The target is a cytochrome c oxidase subunit from a seed plant, or possibly one domain of it.

Target sequence: MSDAPPMAEKPTIKVETTPGDWRFPSANQTKRCFTCYIEYNKCIEAKGEGSDECTKYAKCYRSLCPGEWIERWKEQRANGTFAGPL

Starting antibody Fv, numbered sequentially along each chain: VH: QVQLVESGGGVVQPGRSLRLSCAASGFTFYEYSMHWVRQAPGKGLEWVAVILAYIDETYSVDSVKGRFTISRDNSKNTLFLQMNSLRAEDTAVYYCAKQDHSDDDNEWLEVWGQGTTVTVSS VL: QSVLTQPPSVSAAPGQKVTISCSGSSSNIERNAFSWYQQLPGTAPKLLIYDNNKRASGIPDRFSGSKSGTSTTLGITGLQTGDEADYYCGTVDKSLDSVVFGGGTKLTVL

Modelled complex:
């Protein structure tokens, strides 16, 4: 049971700014990522997709948010279950 | 003012299921991690599970893994604990708790509900 | 037993000072901030101390917290009969994806 195939150091695109072997993000990391994601999508709604004015928010959330979270939020938004203000 | 009110406890036979609810008010629900903590009669506190702020990732104590599922409905400010395959050792008062944190990423269980009692007996 | 070790009981007279210890390890208390919770008889736990040494809202300054290495201590001065309760240390242990509590300490005020 506890001896799954050895987990080699996996490549990660998620934020690894916490010390040591943390397995889930801190509340602050999650909040910062979420805030940037929300600001990006509000900006796109107001200015249109591809607007240069939204680039700072795009850079922010892409650097702070694992792709897995973004895909989950996209699914939630499509299903009407997303909790954020979008 | 922050309030947490648990419900759904009761007396059930081993092997049965119960679903606990925790109604939350006074804060923006999805912005906070939420926990279940239980306390068997005459015993100490045992953490059961967490659902994380914003992303809804979940973690649970090994003794309930595969049997209990924490979840929430952010549109109704309600936290749930689905408890399946109940055992006598699951008998406890179950509390929901709201996590908070500092700018330095320190975390604690800030507000607790009054608890709901689950008794598993034949 | 629990990952965090507390004495099962302590006692002191009204007006006295008492300390309650909580021993952990490098994976929890040393690396994480700790908190203390009070559970009065027949009630839910409530937060006393968070972030190592900060008092929760409404908690008088006769309650204090400290941390040294792998141990933490709750201090209570000017004991009152209403302080008779169970006290738990706790920490969010992110290396274990969990929250851990001490086994609890029953304070009796004689």
């Amino acid at each position: 049971m506890s001896d799954a195939p050895p987990m080699a150091e996996k490549p990660t695109i998620k934020v690894e700014t916490t010390p040591g072997d943390w397995r889930f993000p801190s509340a602050n990391q999650t909040k910062r990522c979420f805030t940037c994601y929300i600001e990006y999508n509000k900006c796109i709604e107001a200015k249109g997709e591809g607007s240069d004015e939204c680039t700072k928010y795009a850079k922010c959330y892409r650097s702070l948010c694992p792709g897995e979270w973004i895909e989950r939020w996209k699914e939630q938004r499509a299903n009407g279950t997303f909790a954020g203000p979008l | 003012q922050v309030q947490l009110v648990e419900s759904g406890g009761g007396v059930v036979q081993p092997g049965r299921s119960l679903r606990l609810s925790c109604a939350a008010s006074g804060f923006t629900f999805y912005e906070y991690s939420m926990h279940w903590v239980r306390q068997a009669p005459g015993k100490g506190l045992e953490w059961v599970a967490v659902i994380l702020a914003y992303i809804d990732e979940t973690y649970s104590v090994d003794s309930v893994k595969g049997r209990f599922t924490i979840s929430r409905d952010n549109s109704k400010n309600t936290l749930f604990l689905q408890m399946n395959s109940l055992r006598a050792e699951d008998t406890a008062v179950y509390y929901c708790a709201k996590q908070d944190h500092s700018d330095d990423d320190n975390e604690w269980l800030e507000v607790w509900g009054q608890g709901t009692t689950v008794t598993v007996s034949s | 037993q629990s990952v965090l070790t507390q004495p099962p009981s302590v006692s002191a007279a009204p007006g006295q000072k008492v300390t309650i210890s909580c021993s952990g390890s490098s994976s929890n208390i040393e690396r994480n901030a700790f908190s203390w919770y009070q559970q009065l008889p027949g009630t839910a736990p409530k937060l006393l101390i968070y972030d190592n040494n900060k008092r929760a809202s409404g908690i008088p300054d006769r309650f204090s917290g400290s941390k040294s290495g792998t141990s933490t201590t709750l201090g209570i001065t000017g004991l009152q009969t209403g302080d008779e309760a169970d006290y738990y240390c706790g920490t969010v242990d992110k290396s274990l994806d969990s929250v851990v509590f001490g086994g609890g300490t029953k304070l009796t005020v004689l």

All structures and changes in binding described here are computed, and none has been measured.

The first step makes D103E in VH CDR3, and predicted binding is improved over the starting design. Both aspartate and glutamate reach target Asn28 through a backbone hydrogen bond. The longer side chain keeps the negative charge and finds no new partner, so the contacts do not explain the gain. D103E enters the baseline, the best design so far, against which each new mutation is made and judged.

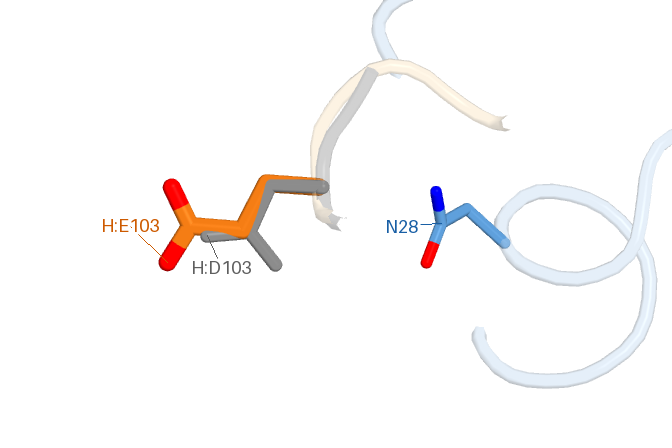
VH D103E beside target Asn28, with the old side chain gray, the new one orange and the target blue. These views use one predicted model apiece and draw its polar contacts as dashes; the text goes by what most predictions agree on, which may be fewer bonds.

With D97V in VL CDR3, predicted binding is reduced. Valine lies against target Phe24, just as aspartate does in this baseline. In the starting design, however, the aspartate also pairs with target Arg23, so a branched hydrocarbon may be a poor match for these partly charged surroundings. VL Asp97 stays.

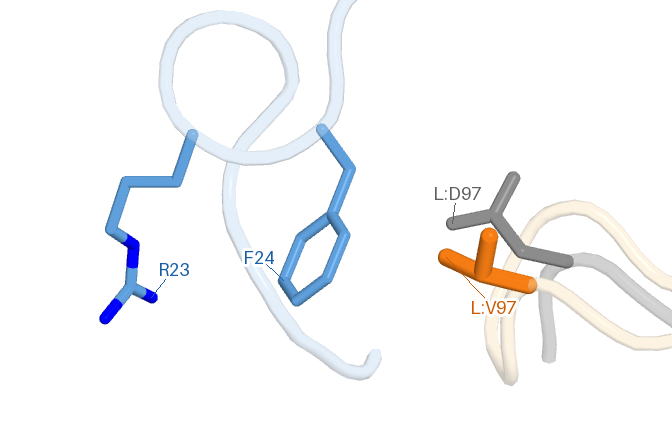
VL D97V with target Arg23 and Phe24.

E57D, in VH CDR2, improves predicted binding. Glutamate forms a salt bridge with target Arg72 but also sits near the like charge of target Glu68. The shorter aspartate keeps the bridge and avoids that approach, which probably relieves repulsion. Elsewhere, VH Leu52 regains target Pro25, and VL Asp97 regains its salt bridge with target Arg23. E57D joins D103E in the baseline.

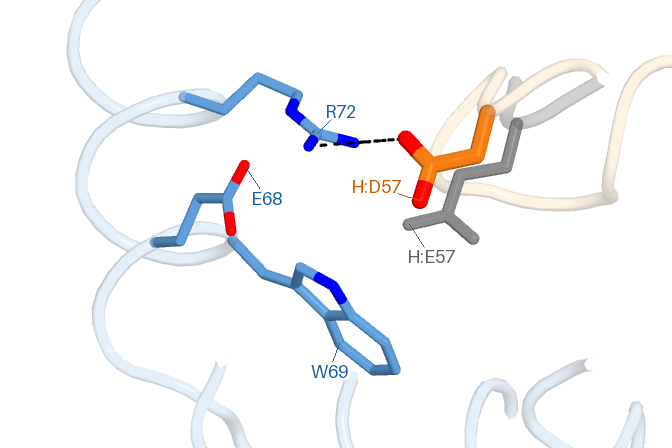
VH E57D with target Glu68, Trp69 and Arg72.

Predicted binding is reduced by I55V in VH CDR2. Isoleucine rests on target Trp69 and makes a backbone hydrogen bond to target Arg72. Valine keeps both and also meets target Thr30 and Trp73. Meanwhile VH Asp57 gains a hydrogen bond to target Trp69 but approaches target Glu68, and VH Asp105 loses its bond to the backbone of target Asn28. These indirect costs may outweigh the added contacts, and isoleucine is retained.

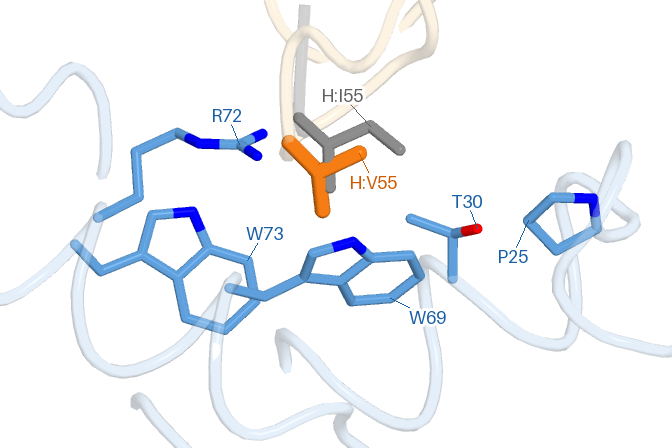
VH I55V among target Thr30, Trp69, Arg72 and Trp73.

The next step, D105S in VH CDR3, greatly reduces predicted binding. Aspartate fits against target Ser26 and Asn28, hydrogen bonding to both and to the backbone of the latter. Serine keeps only a bond to Asn28, and VL Asp97 also parts from target Arg23. A lone hydroxyl apparently cannot replace a carboxylate that accepts hydrogen bonds from several directions.

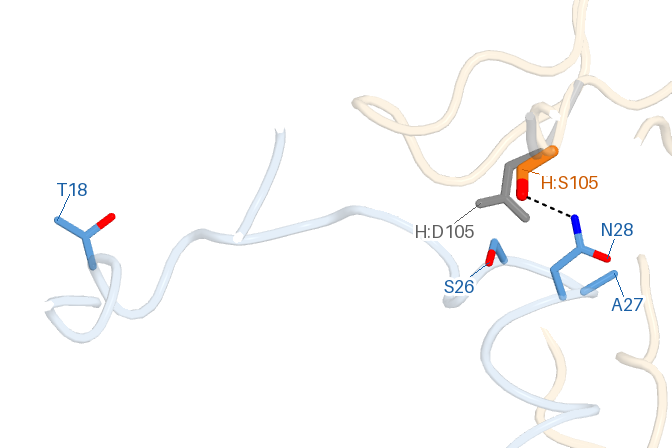
VH D105S with target Ser26, Ala27 and Asn28.

Y59D, in VH CDR2, leaves predicted binding essentially unchanged. Tyrosine leans on target Phe24, whereas aspartate has no lasting partner. The antibody shifts, and VH Leu52 leaves target Pro25. Neither lost contact seems to contribute much, but with no clear gain the baseline keeps tyrosine.

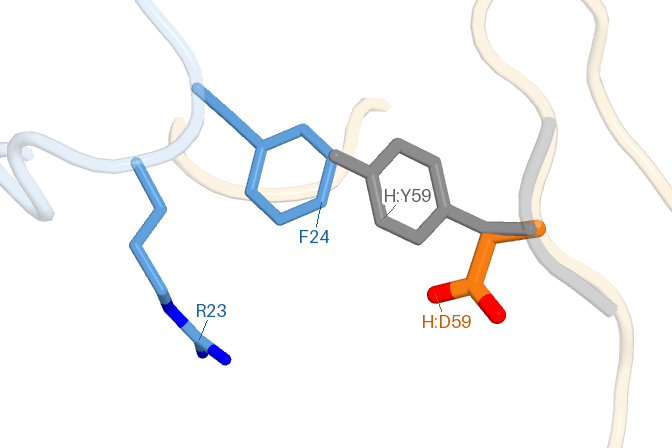
VH Y59D with target Arg23 and Phe24.

After Y54R in VH CDR2, predicted binding is reduced. Tyrosine lies across target Thr30, Lys31 and Phe34, with a backbone hydrogen bond to target Trp73. Arginine preserves all this and adds a hydrogen bond to Thr30. Small gains appear elsewhere, though VH Asp105 loses its bond to the backbone of target Asn28. A flat, neutral ring probably suits this helical surface better than a flexible cation placed beside a lysine.

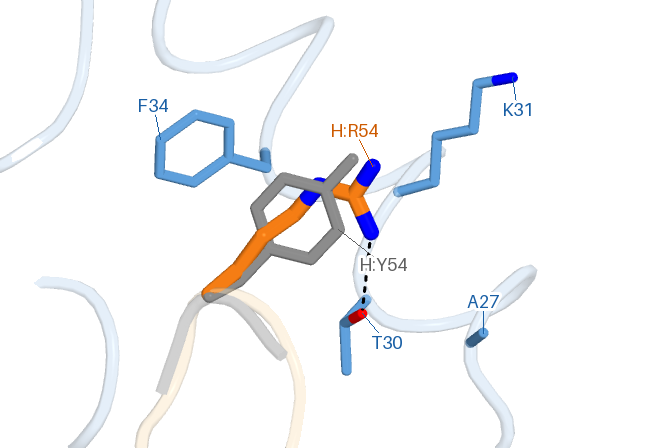
VH Y54R with target Thr30, Lys31 and Phe34.

I55K in VH CDR2 sharply reduces predicted binding. The variant cannot be placed reliably on the target, so its contacts are unknown. Isoleucine offers a nonpolar surface to target Trp69, and lysine would plausibly bring an unwelcome positive charge close to target Arg72.

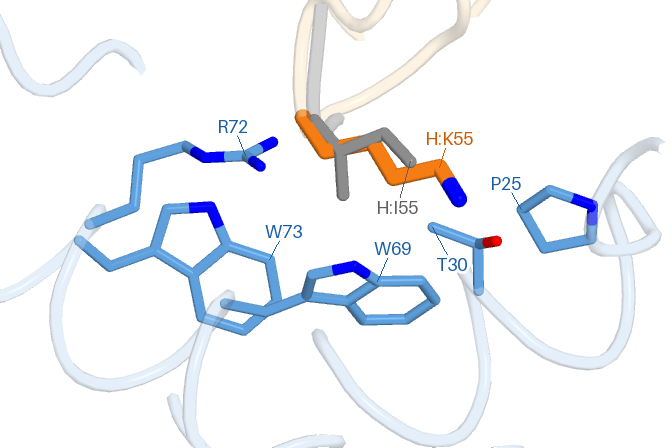
VH I55K laid onto the baseline pose, with target Trp69, Arg72 and Trp73.

Predicted binding is greatly reduced when VH CDR3 takes S102M. Serine makes a backbone hydrogen bond to target Asn28, while methionine holds no steady contact. VH Asp105 also fits less closely against Asn28, and VL Asp97 loses its salt bridge while gaining contact with target Trp22. Since a backbone bond is lost through a side-chain change, the small serine likely supports a loop shape that methionine disturbs.

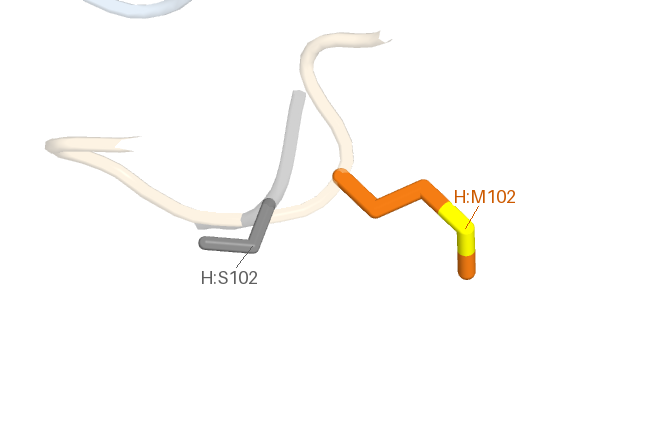
VH S102M, with no target residue near enough to be drawn.

In VH CDR1, Y30L reduces predicted binding. Tyrosine spans target Phe34, Ala83 and Gly84, linking a helix to a loop. Leucine covers the first two but misses Gly84, and VH Tyr54 loses its backbone bond to target Trp73. Hydrophobic character alone seems insufficient without the reach and flat face of the ring.

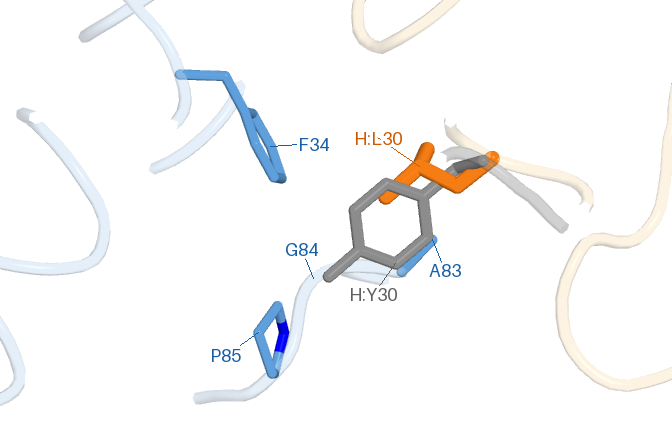
VH Y30L with target Phe34, Ala83, Gly84 and Pro85.

The mutation D57L in VH CDR2 gives reduced predicted binding. The salt bridge with target Arg72 is exchanged for nonpolar contact with target Trp69, the pose moves, and VH Ile55 settles against Arg72. The added packing apparently does not repay the lost charge pair. Of the residues tried here, the short acid fares best, and it stays.

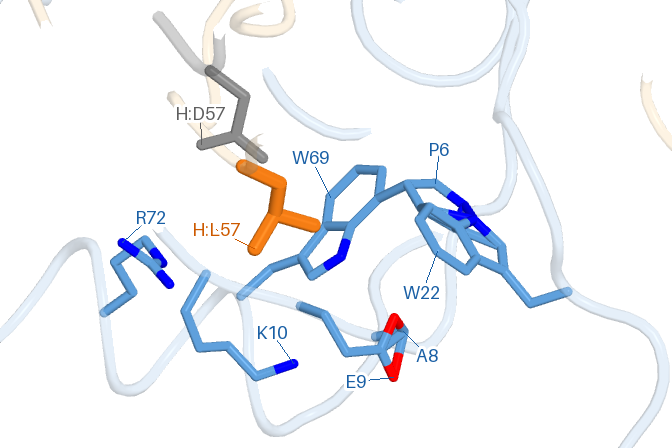
VH D57L with target residues including Trp22, Trp69 and Arg72.

With L52K in VH CDR2, predicted binding is reduced. Leucine touches target Pro25, but lysine finds no stable partner, and in the altered pose VL Asp97 separates from target Arg23. The Pro25 contact also disappears with Y59D at no evident cost, so the likelier problem is the long, charged side chain left unpaired near the interface.

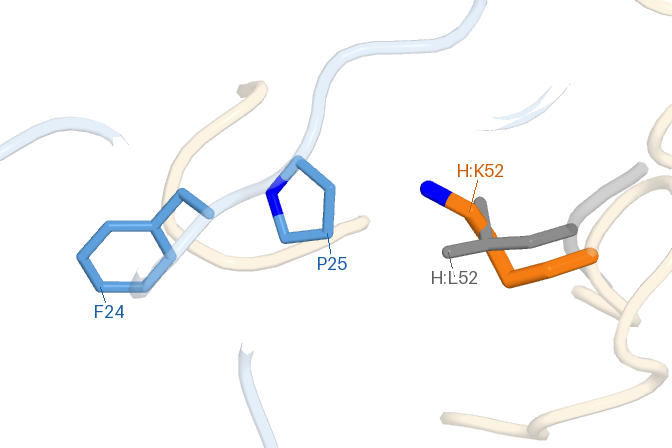
VH L52K with target Phe24 and Pro25.

Y30R in VH CDR1 leaves predicted binding greatly reduced. Like tyrosine, arginine covers target Phe34, Ala83 and Gly84, and it adds a hydrogen bond to the backbone of Ala83. Farther away, the VL Asp97 salt bridge is lost. The contacts hardly explain so large a drop, though partly burying a charge may be costly. Together with Y30L, this suggests a preference for the aromatic ring.

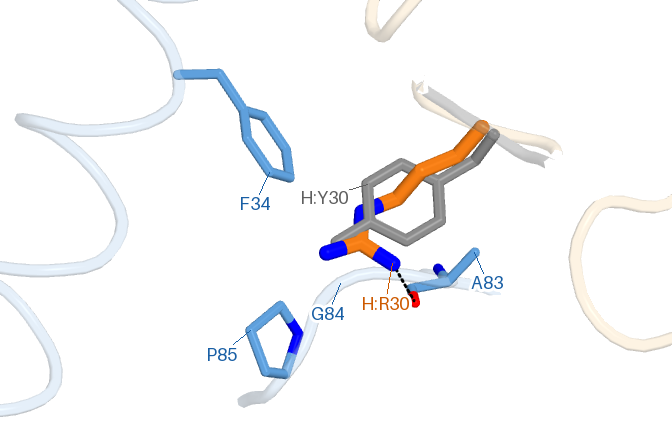
VH Y30R with target Phe34, Ala83, Gly84 and Pro85.

Predicted binding is about unchanged by D97N in VL CDR3. Asparagine gives up the packing and salt bridge with target Arg23 and only grazes target Phe24. As the pose adjusts, VH Leu52 and Tyr59 lose their contacts too. The charge therefore looks dispensable, and the contrast with D97V suggests that polarity or shape matters more. The baseline retains aspartate.

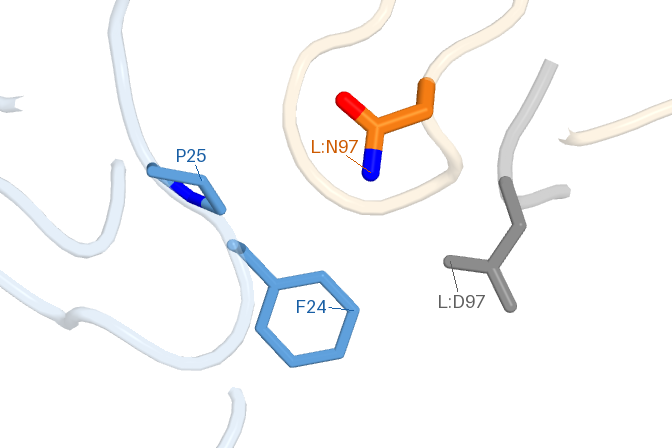
VL D97N with target Phe24 and Pro25, the old binder laid onto the new pose.

Y59L in VH CDR2 makes no clear difference to predicted binding. Leucine takes over the tyrosine's contact with target Phe24. With aromatic, aliphatic and acidic residues all faring alike, this position appears permissive. The mutation is not carried forward.

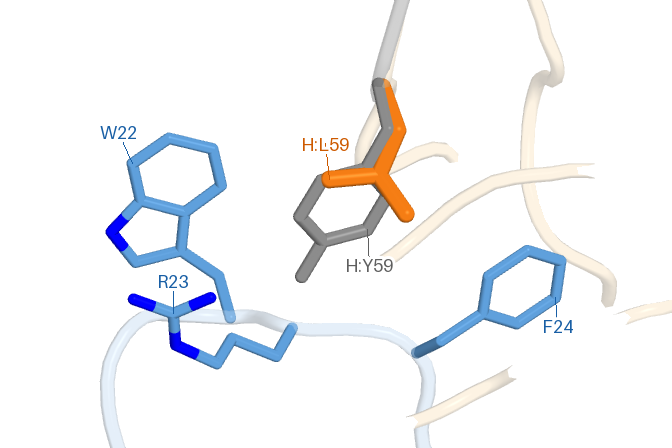
VH Y59L with target Trp22, Arg23 and Phe24, the old binder laid onto the new pose.

When VH CDR3 carries D105H, predicted binding is severely reduced. No trustworthy arrangement of the complex emerges, so there are no new contacts to compare. Histidine is bulkier and lacks the negative charge, and it probably cannot reproduce the aspartate's hydrogen bonds with target Ser26 and Asn28. As with D105S, the result points to a need for the compact carboxylate.

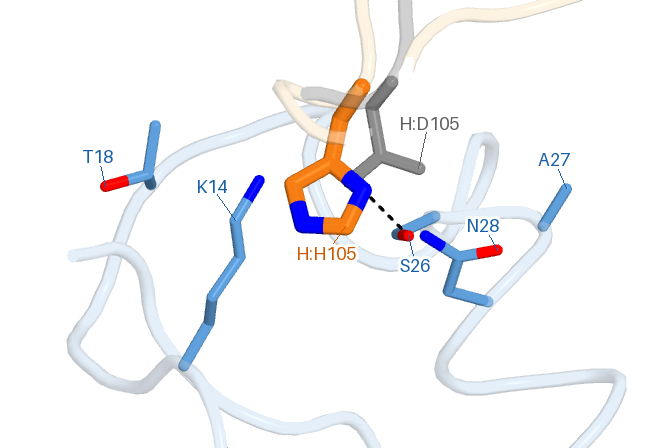
VH D105H with target Ser26, Ala27 and Asn28.

I55Y, in VH CDR2, greatly reduces predicted binding. Tyrosine keeps the contact with target Trp69 and the backbone bond to target Arg72, and it also reaches target Thr30. The antibody shifts, and VH Leu52 and Tyr59 come away from the target. Those losses are tolerated in other steps, so the ring's bulk is the likelier cause. With smaller, larger and charged replacements all faring worse, the site seems closely matched to isoleucine.

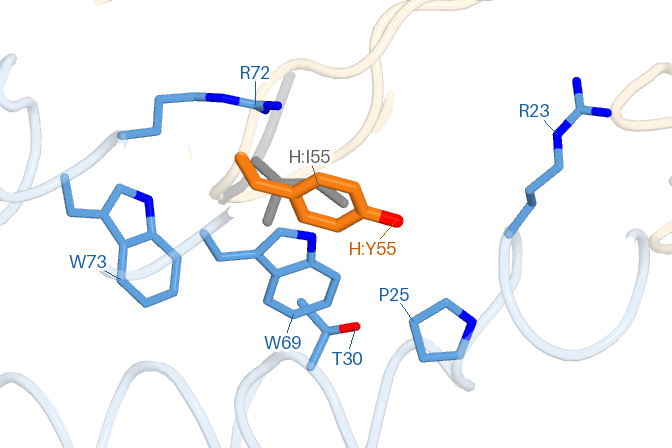
VH I55Y among target Thr30, Trp69, Arg72 and Trp73.

With H101V in VH CDR3, predicted binding is improved. Histidine sits against target Ala27 and hydrogen bonds to target Asn28, whereas valine only brushes them. The pose changes, bringing VL Ser95 onto target Asp21 and taking VH Leu52 and Tyr59 off target Pro25 and Phe24. The local contacts do not account for the gain, though the smaller residue may let the Fv settle more favorably. H101V is added to the baseline.

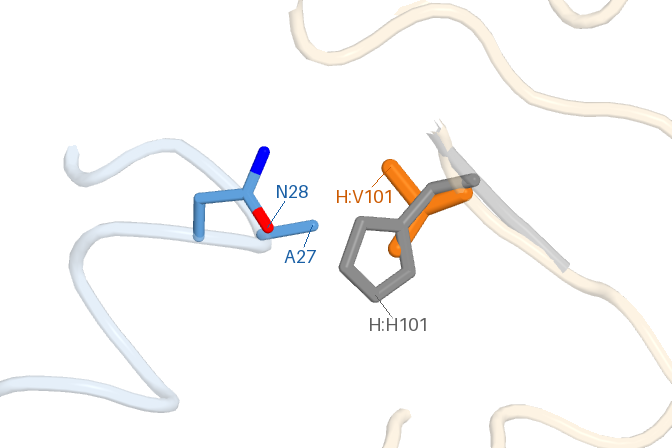
VH H101V with target Ala27 and Asn28.

The best design overall is VH E57D+H101V+D103E with VL unaltered. Its predicted binding is greatly improved over the start, and its interface is modelled with confidence.

Final sequence: VH: QVQLVESGGGVVQPGRSLRLSCAASGFTFYEYSMHWVRQAPGKGLEWVAVILAYIDDTYSVDSVKGRFTISRDNSKNTLFLQMNSLRAEDTAVYYCAKQDVSEDDNEWLEVWGQGTTVTVSS VL: QSVLTQPPSVSAAPGQKVTISCSGSSSNIERNAFSWYQQLPGTAPKLLIYDNNKRASGIPDRFSGSKSGTSTTLGITGLQTGDEADYYCGTVDKSLDSVVFGGGTKLTVL

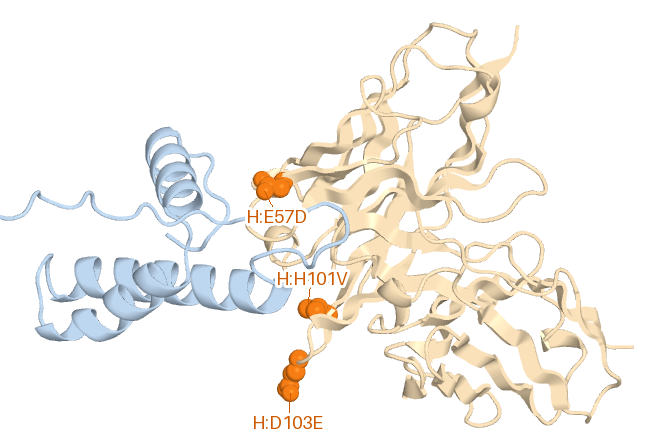
The whole final complex, with the target pale blue, the binder pale orange and the side chains of VH E57D+H101V+D103E as orange spheres.

The predictions favor a binder that grips target Ser26 and Asn28 with hydrogen bonds from VH CDR3. That means aspartate at VH 105 and a small serine at VH 102, with valine preferred to histidine at VH 101 and glutamate to aspartate at VH 103. Around target Phe34 they favor the tyrosine rings at VH 30 and 54, and against target Trp69 an isoleucine at VH 55. VH 57 does best as a short acid that pairs with target Arg72 while staying clear of target Glu68. Target Arg23 is met by VH Glu107 and VL Asp97 in the final model, although a neutral amide at VL 97 serves about as well where tried. VH 59 tolerates very different side chains.

The changes to avoid, by these predictions, are positive charges at VH 30, 52, 54 and 55, extra bulk at VH 55, 102 and 105, smaller side chains at VH 30, 55 and 105, and nonpolar replacements for the acids at VH 57 and VL 97. Added contacts alone are a poor guide, since predicted binding appears to depend more on how well each side chain's size and charge suit its site.